# Reading a nanobody interface on a winged helix-turn-helix domain, one variant at a time

## The surface under the binder

The binder covers a patch made of one helix end, a nearby loop, a short piece of strand and the C-terminal tail. The target is a winged helix-turn-helix domain-containing protein, a fold best known from DNA-binding proteins. The binder is a nanobody, which reaches the patch with its three CDR loops.

Everything here is computed, not measured: the structures are models, and each effect was called from a structure prediction model's own confidence in the interface.

Target sequence: MPRNRKTQTDIILELLEQGLKVNPQMALNRCGCFRLAAVIYDLRHKRGYDIKMNKVKSYTGNLYAEYELMPTA

Starting nanobody, the first reference: QVQLVESGGGLVQAGDSLRVSCAGSGFNFRIANLGWFRQAPGKEREFVASIDSDGSTDYADSVRGRFTISRDNAESMMYLQMNSLKPEDTAVYYCAATFIRLGGLFRVEEARYWGQGTQVTVSS

Modelled complex:
């Protein structure tokens, strides 16, 4: 029987559509996603979303990726 | 959760004007590309008008010059002003949203979210 639960990709897409900036910690906390970059790759290249990546410093000074959905104008 | 809610439909006479509205919630309205579609009984849902995130518009040939699409991002509203209505405009009108680039007219399969529709009936 097909399951009707949202996929990790769907959950991450919905966060982006709400205007949230999505990082690996958020992806892990919200849907158990360990491979955010792979999800973003699929959204960009398989589904056609314009998603910007920014490098952001954590509180400890480490860089991490942060993604946001861009207008398509 | 994402909602698109149409309102403003009704029964009017040929030649009348009517404005239908679409309220969006649960998503970043400003970045969405938006459109109006319509479906008459026994027909497939067809494109009417679109307005992208930068305000660029497009129209089906059958409504060009009579209908005007607009958006108010501050209120998360999209509108369709329908002038010089004809019986052929009778349909359920649906708003739709997508977050991918529109390479041409807004196609049904590109819609990410749909409203439930509002009935517009134009009598002769």
């Amino acid at each position: 029987m097909p399951r009707n639960r949202k996929t990790q990709t769907d959950i991450i897409l919905e966060l982006l559509e709400q205007g949230l900036k999505v990082n690996p910690q958020m992806a892990l906390n919200r849907c158990g996603c360990f491979r955010l970059a792979a999800v973003i790759y699929d959204l960009r290249h398989k589904r056609g979303y314009d998603i910007k990546m920014n490098k952001v410093k954590s509180y400890t000074g480490n860089l991490y990726a942060e993604y946001e959905l861009m207008p398509t104008a | 959760q994402v909602q698109l809610v149409e309102s403003g439909g009704g029964l009017v006479q040929a030649g009348d004007s009517l404005r239908v509205s679409c309220a969006g919630s649960g998503f970043n309205f400003r970045i969405a590309n938006l459109g109006w579609f319509r479906q008459a009984p026994g027909k497939e849902r067809e494109f009417v008008a679109s307005i992208d995130s930068d305000g660029s518009t497009d129209y089906a040939d059958s409504v060009r010059g009579r209908f005007t699409i607009s958006r108010d991002n501050a209120e998360s509203m999209m509108y369709l002003q329908m002038n010089s209505l004809k019986p052929e405009d009778t349909a359920v009108y649906y708003c739709a949203a997508t977050f991918i680039r529109l390479g041409g007219l807004f196609r049904v399969e590109e819609a990410r979210y749909w409203g439930q529709g509002t009935q517009v009936t134009v009598s002769s």

Both chains are numbered sequentially, so the nanobody numbers follow no antibody scheme. In the starting model, CDR1 ran from the target's helix end (Glu17, Gly19) to its tail (Pro71, Thr72). CDR2 touched the target's Ala73. CDR3 spanned the target's Leu13, Glu17, Tyr49, Leu69 and Thr72. Each variant below was compared with the reference of its moment, and only a variant that beat it became the next one.

## The helix end and the tail

The first variant combined F27W in CDR1 with R101F and Y113M in CDR3. It was predicted to be strongly damaging, so the reference stayed. Binder Phe27 had only grazed the target's Glu17 and Gln18, but Arg101 hydrogen-bonded to the backbone of the target's Thr72, and Tyr113 hydrogen-bonded to the target's Glu17. The model found no placement it trusted for the new trio. A likely reason is that Phe and Met cannot replace those polar side-chain bonds, though the three substitutions cannot be separated.

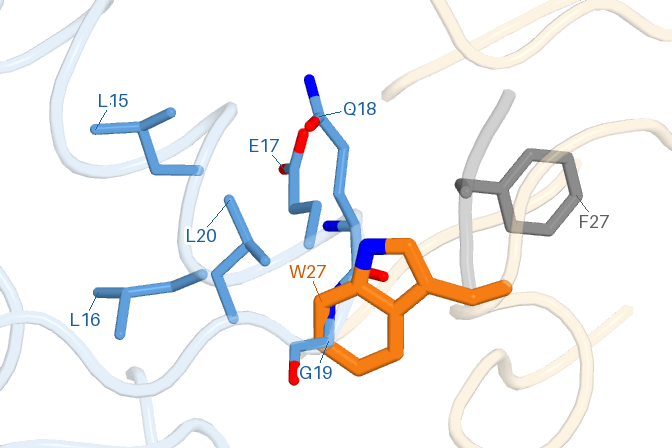
F27W near the target's Glu17 and Gln18, with the old side chain gray, the new one orange and target residues blue, the variant being laid onto the earlier pose. Throughout, dashed lines are the polar contacts of just the one model drawn; only those that persist from model to model count as bonds in the text.

The next variant carried S53N in CDR2 with I100L and R112Y in CDR3. It underperformed the reference in silico by a wide margin and was dropped. Binder Arg112 had formed a salt bridge with the target's Glu17 and packed against the target's Leu13, despite sitting close to the like-charged Arg47 of the target. Ile100 covered the target's Tyr49, while Ser53 made only marginal contact with the tail. Tyr carries no positive charge, so losing the salt bridge probably contributed. The new contacts could not be read with confidence.

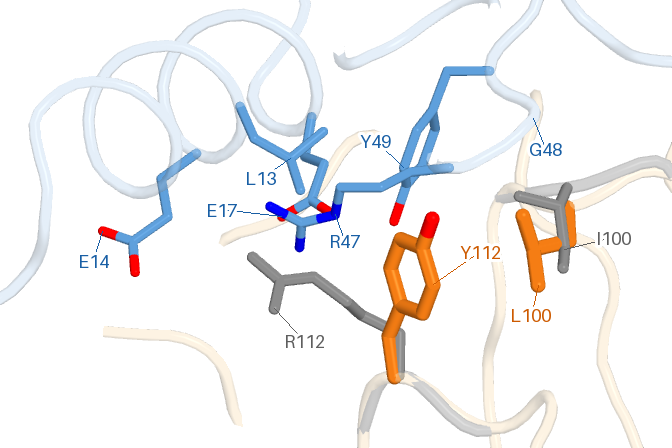
R112Y and I100L beside the target's Leu13, Glu17, Arg47 and Tyr49, with the variant laid onto the earlier pose.

S53L, R101N and Y113I came next, one in CDR2 and two in CDR3. Together they were predicted to diminish binding severely, and the reference was kept. Arg101 and Tyr113 again gave up their side chains, and with them the modelled bonds to the target's Thr72 backbone and Glu17. Ile cannot hydrogen-bond through its side chain, which may explain part of the loss. The share owed to Leu53 is unknown.

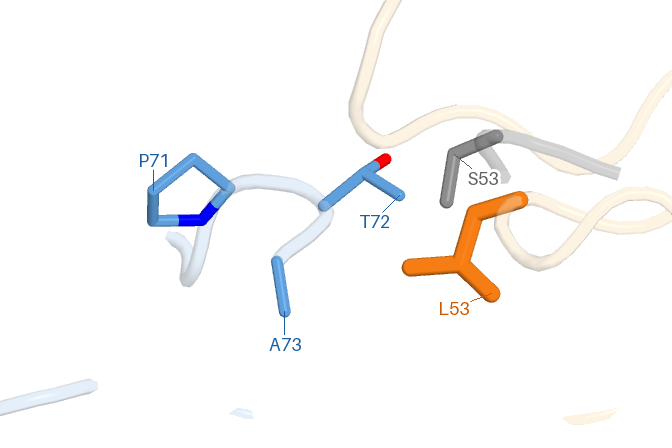
S53L in CDR2 beside the target's Pro71, Thr72 and Ala73.

A variant with N28R and I31V in CDR1 and S53M in CDR2 was also predicted to be strongly damaging, leaving the reference unchanged. Binder Asn28 had shared a backbone-to-backbone hydrogen bond with the target's Glu17 and packed on Gly19, while Ile31 rested on the target's Leu69 and Pro71. Val is smaller than Ile and may fill that greasy spot less well, but any of the three could have done the harm.

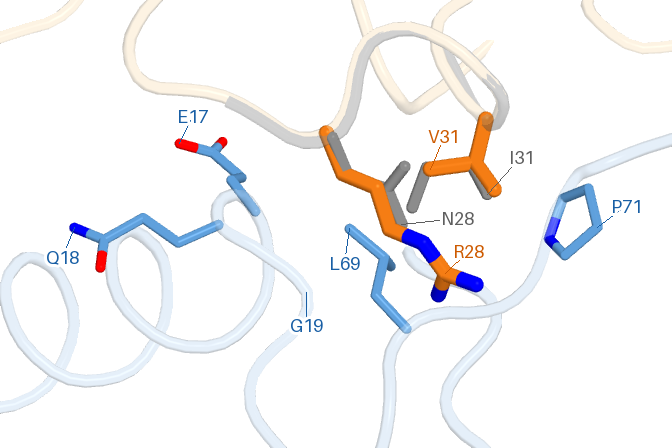
N28R and I31V near the target's Glu17, Gly19, Leu69 and Pro71, with the variant laid onto the earlier pose.

## The CDR2 tip and the start of CDR1

D54Y, a single substitution at the CDR2 tip, outperformed the reference in silico and was carried forward. Asp54 had touched only the target's Ala73; Tyr54 packed across Pro71, Thr72 and Ala73. The broad aromatic ring plausibly suits this small, partly nonpolar tail better than a short acidic group. In the same model, the side chain of binder Ser53 gained a hydrogen bond to the Thr72 backbone, and binder Leu102 gained a backbone pairing with Ala73.

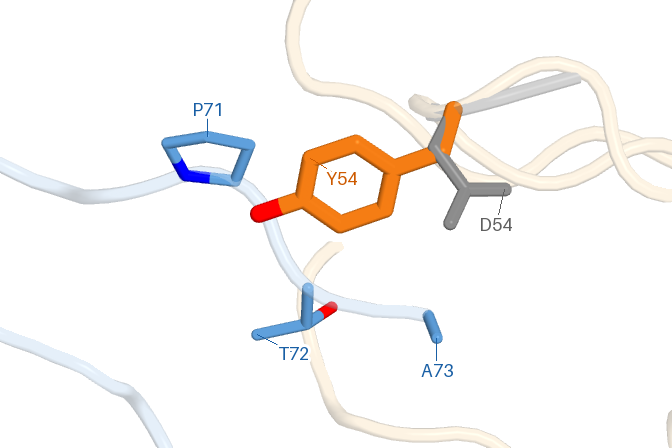
D54Y against the target's Pro71, Thr72 and Ala73.

On that Tyr54 reference, F27R in CDR1 was combined with F99E and Y113L in CDR3. The variant was predicted to be severely damaging and was not kept. Binder Phe99 had packed against the target's Glu17, Tyr49 and Leu69, and Tyr113 still held its hydrogen bond to Glu17. Placing Glu99 near the target's acidic Glu17 probably adds repulsion, although the other two substitutions may share the blame.

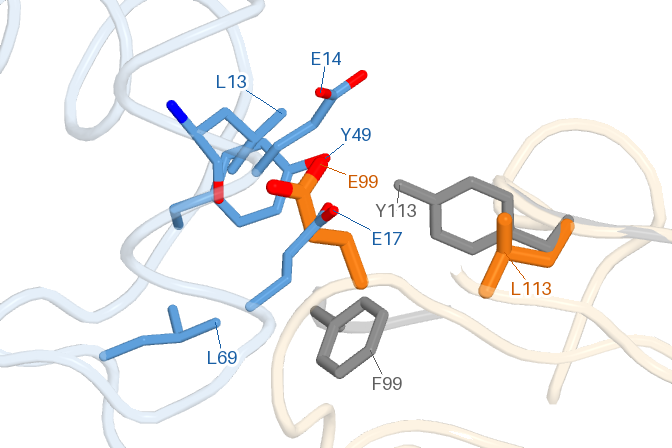
F99E and Y113L near the target's Glu17, Tyr49 and Leu69, with the variant laid onto the earlier pose.

F27Q was then tried alone, and it was predicted to diminish binding, though less drastically than the combinations above. The reference kept Phe27. Here the new pose was readable: Gln27 gained a backbone pairing with the target's Gln18, while binder Asn28 exchanged its backbone pairing with Glu17 for a side-chain bond to the backbone of the target's Leu16. Hydrogen bonds were rearranged rather than simply lost, so the contacts do not clearly explain the drop.

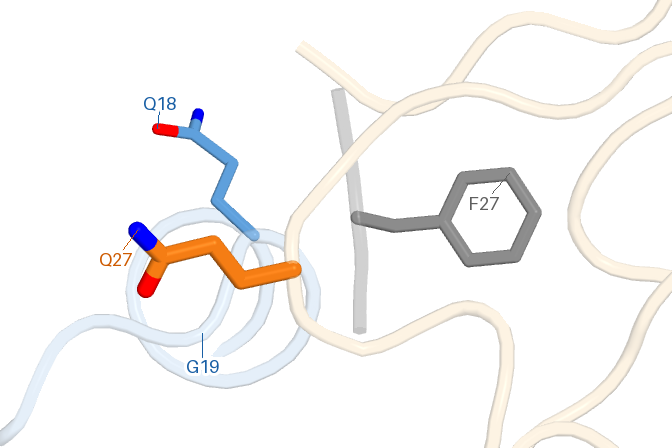
F27Q beside the target's Gln18 and Gly19, with the old binder laid onto the new pose.

## CDR1 and CDR3 between helix and strand

N28L in CDR1, Y54D in CDR2 and R101D in CDR3 made up the next variant, which underperformed the reference by a wide margin in silico. Tyr54 therefore remained. Reverting it gave up the ring that had packed on the target's tail. By this stage Arg101 only grazed the target's Gly48, Thr72 and Ala73. The loss of Tyr54's nonpolar surface is a reasonable partial explanation, but Leu28 and Asp101 were changed at the same time.

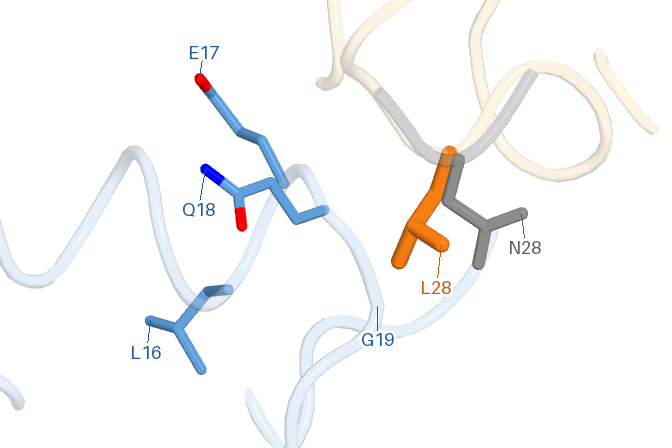
N28L near the target's Leu16, Glu17, Gln18 and Gly19, with the variant laid onto the earlier pose.

Next came I31E in CDR1 with I100V and Y113F in CDR3, predicted to be strongly damaging and discarded. Ile31 had been resting on the target's Leu69 and Pro71, Ile100 on Gly48 and Tyr49, and Tyr113 had been bonded to Glu17. A charged Glu is a poor match for a nonpolar spot, which probably hurt. Phe113 keeps the ring but lacks the hydroxyl needed for a side-chain hydrogen bond, so it too may have cost something.

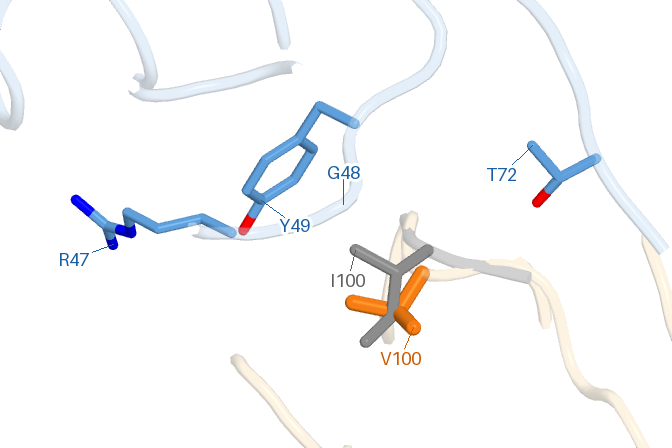
I100V near the target's Gly48, Tyr49 and Thr72, with the variant laid onto the earlier pose.

F27Y and I31S in CDR1, joined by F99H in CDR3, were likewise predicted to diminish binding severely. The reference did not move. Both Ile31 and Phe99 had covered the target's Leu69, with Phe99 also reaching Glu17 and Tyr49. Ser and His are more polar than the residues they replaced, so weaker nonpolar packing is the likeliest cause. Tyr27 cannot be judged separately.

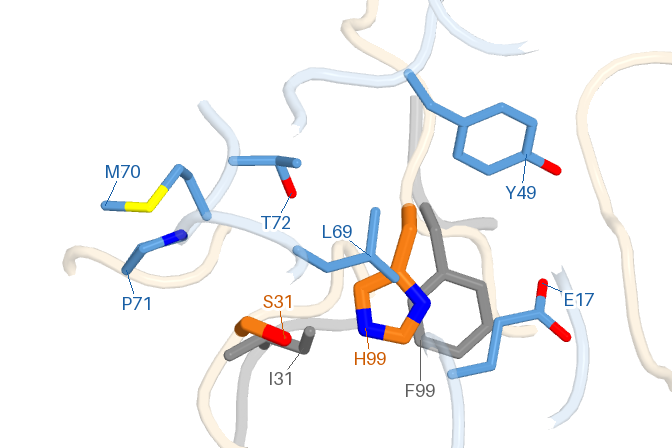
F99H and I31S around the target's Glu17, Tyr49, Leu69 and Pro71.

S53L in CDR2 returned alongside F99Y and R112N in CDR3, and this variant also fell far below the reference in silico. Ser53 now had a side-chain bond to the Thr72 backbone to lose, and Arg112 still had its salt bridge with the target's Glu17. Neither Leu nor Asn can replace those interactions in kind. Whether Tyr99, a conservative change, did any harm cannot be told.

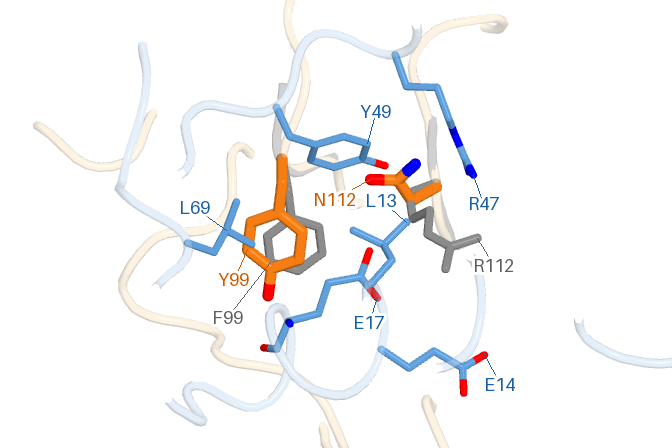
F99Y and R112N near the target's Leu13, Glu17, Tyr49 and Leu69, with the variant laid onto the earlier pose.

## The Gly48 to Asp50 loop and the tail

N28D and N33T in CDR1 were combined with R101K in CDR3. The variant outperformed the reference in silico, and all three substitutions were carried forward. Asp28 kept the backbone pairing with the target's Glu17 and packed on Gln18 and Gly19. Thr33 kept a side-chain bond to the target's Thr72 and added packing and a backbone bond. Lys101 formed a salt bridge with the target's Asp50 and a side-chain bond to the Ala73 backbone, where Arg101 had only grazed the surface. The new charge pairing may account for some of the gain, but no single substitution can claim it. Binder Leu102 lost its backbone pairing with Ala73.

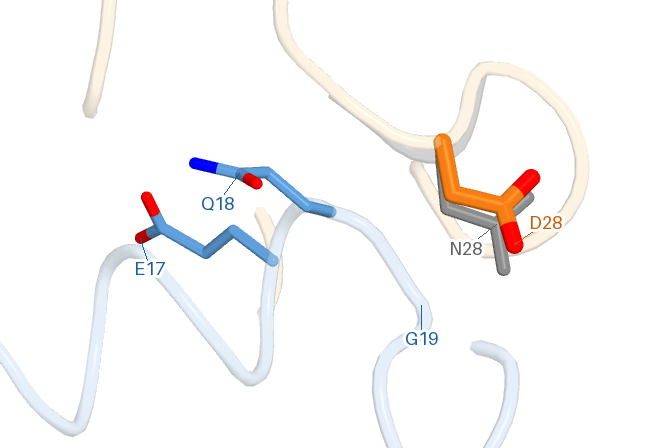
N28D beside the target's Glu17, Gln18 and Gly19.

Against this new reference, F27Q and I31M in CDR1 were tried with K101N in CDR3. The result was predicted to be strongly damaging, so Lys101 stayed. Asn has no positive charge with which to keep the salt bridge to the target's Asp50, a probable contributor. Ile31, which by then also paired with Thr72 through its backbone, was changed at the same time, so the cause remains shared.

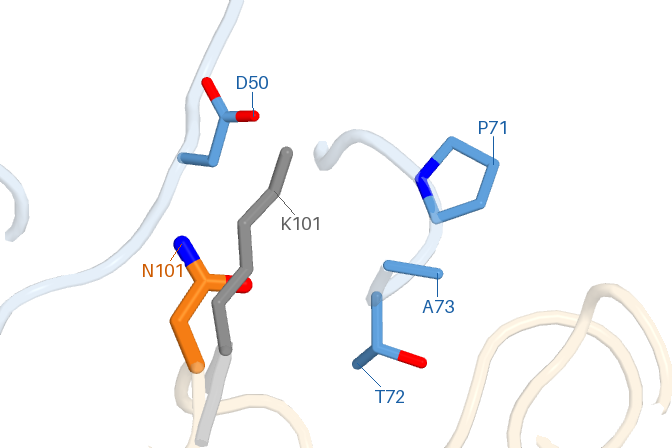
K101N near the target's Asp50, Pro71, Thr72 and Ala73, with the variant laid onto the earlier pose.

D28S and T33Y in CDR1 with S53V in CDR2 gave another variant predicted to be far worse than the reference. This time the new contacts were visible. Ser28 kept its pairing with the target's Glu17 but no longer packed on Gly19. Tyr33 packed on Thr72 and Ala73 yet lost both hydrogen bonds to Thr72, and Val53 kept only its packing on Pro71. The likely cost is hydrogen bonding at Thr72, which the added bulk did not repay.

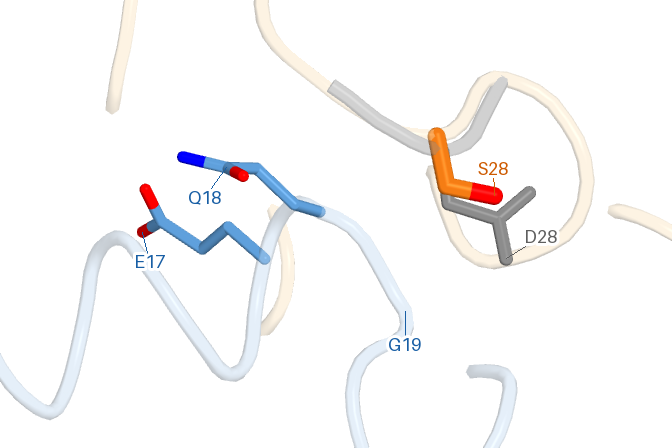
D28S beside the target's Glu17, Gln18 and Gly19.

Y54G in CDR2 was then paired with I100L and G103P in CDR3. This variant outperformed the reference in silico, and all three substitutions were kept. Tyr54 had by now been packing only on the target's Ala73, and Gly54 merely grazed it. Leu100 packed on Gly48 as well as Tyr49, and Arg112 gained packing on Leu13. Residue 103 had no steady target contact before or after. Proline may stiffen the loop, but the contacts do not settle which substitution helped.

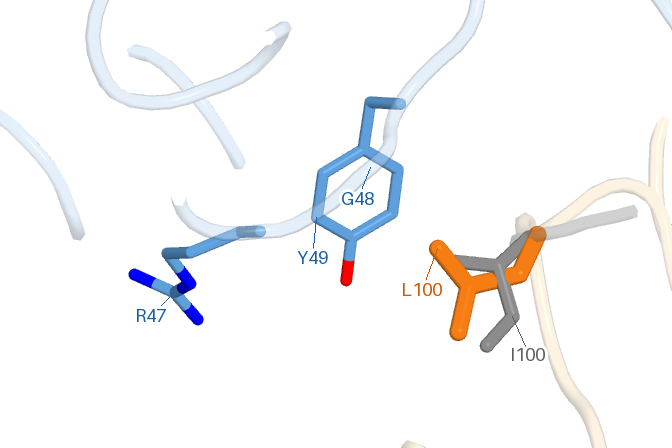
I100L near the target's Arg47, Gly48 and Tyr49.

## Thr72 and the nonpolar strand edge

A32S and T33L in CDR1, with G54D in CDR2, were predicted to be strongly damaging, and the reference kept Thr33 and Gly54. Thr33 had been bonding to the target's Thr72 through both backbone and side chain. Leu has no side-chain hydroxyl, so part of that bonding would be expected to vanish. Ala32 and Gly54 had made only slight contact, and their shares are unknown.

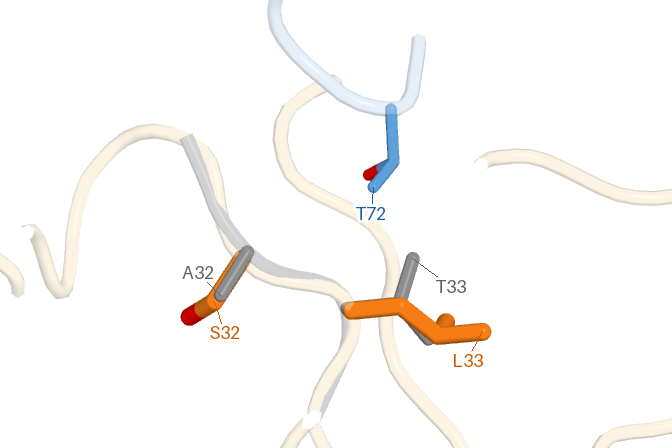
T33L and A32S at the target's Thr72, with the variant laid onto the earlier pose.

I31Q in CDR1 with D52Y and S53D in CDR2 also underperformed by a wide margin in silico, and none was adopted. Ser53 had grown into a hub, with its backbone bonded to the target's Thr72 and its side chain bonded to Thr72 and Ala73. Asp52 packed on Ala73. Polar Gln is probably a poorer partner than Ile for the target's Leu69 and Pro71, but the CDR2 substitutions may matter just as much.

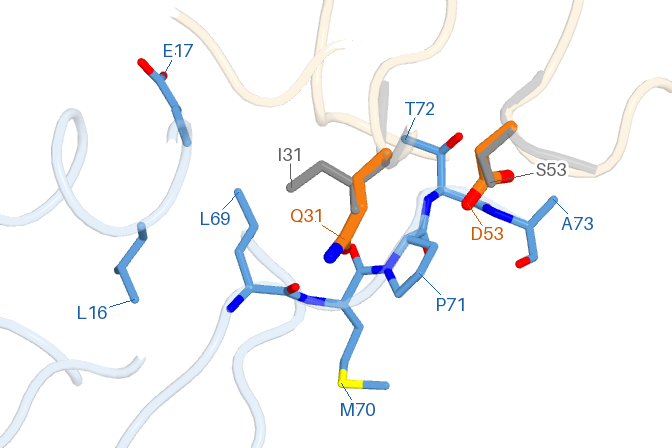
I31Q and S53D around the target's Leu69, Pro71, Thr72 and Ala73, with the variant laid onto the earlier pose.

I31F, tested alone, was predicted to diminish binding, though not drastically, and Ile31 was retained. Phe31 kept the packing on the target's Leu69 and Pro71 and the backbone pairing with Thr72, and even added Gly19. Binder Phe27 gained packing on Glu17, while Asp28 lost its packing on Gly19. The contact changes do not explain the decline; the larger ring may simply fit less comfortably.

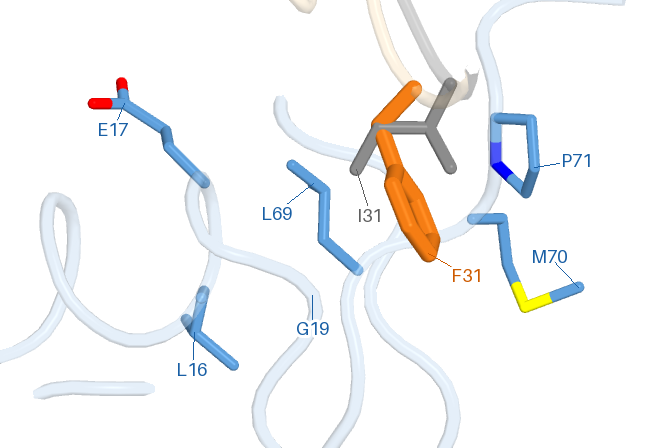
I31F near the target's Gly19, Leu69 and Pro71.

The best design overall was therefore the reference carrying N28D, N33T, Y54G (originally Asp54), I100L, R101K and G103P. It was predicted to be far better than the starting nanobody, with a confidently modelled interface.

Final nanobody sequence: QVQLVESGGGLVQAGDSLRVSCAGSGFDFRIATLGWFRQAPGKEREFVASIDSGGSTDYADSVRGRFTISRDNAESMMYLQMNSLKPEDTAVYYCAATFLKLPGLFRVEEARYWGQGTQVTVSS

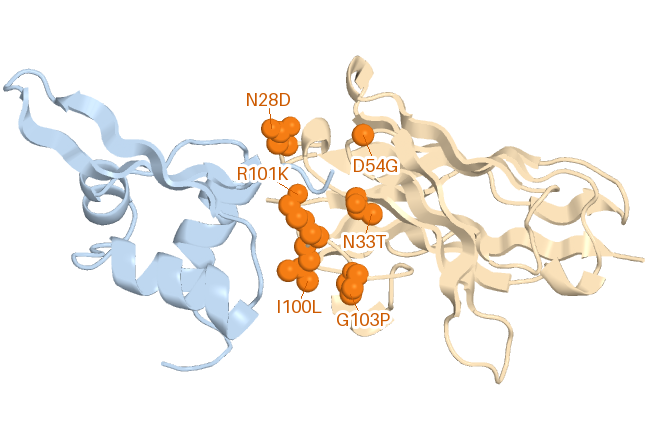
The whole final complex, target pale blue and binder pale orange, with side chains that differ from the start shown as orange spheres.

## What this surface wants from a binder

The predictions favor a binder that grips the target's Glu17 at one end and Thr72 at the other, with nonpolar side chains between them. At Glu17, they favor keeping Arg112 for its charge and Tyr113 for its hydrogen bond. Every replacement tried at either position sat in a failing combination, so the case is consistent but not isolated.

Between those ends, Phe99 and Ile31 cover the target's Leu69. Polar or charged replacements failed in company, and so did the milder F99Y, I31V and I31M. Only I31F was tested alone, and its modest loss suggests that more bulk is not better. Leu100 suits the Gly48 and Tyr49 surface in the final design, yet I100L also appeared in a failing combination, so its own value is uncertain.

At the tail, small hydroxyl side chains look best: Thr33 and Ser53 both bond to Thr72, and no larger or acidic replacement for Ser53 succeeded. Lys101 pairs with the target's Asp50, and neutral or acidic residues at that position are best avoided. Asp28 is favored only as part of a successful set.

Position 54 depends on context. Tyr beat Asp on its own, yet Gly later belonged to a better combination. Phe27 is worth keeping even though it makes little contact, since F27Q alone was predicted to do harm. All of this is a guide to what the model prefers, and whether any of these nanobodies binds remains untested.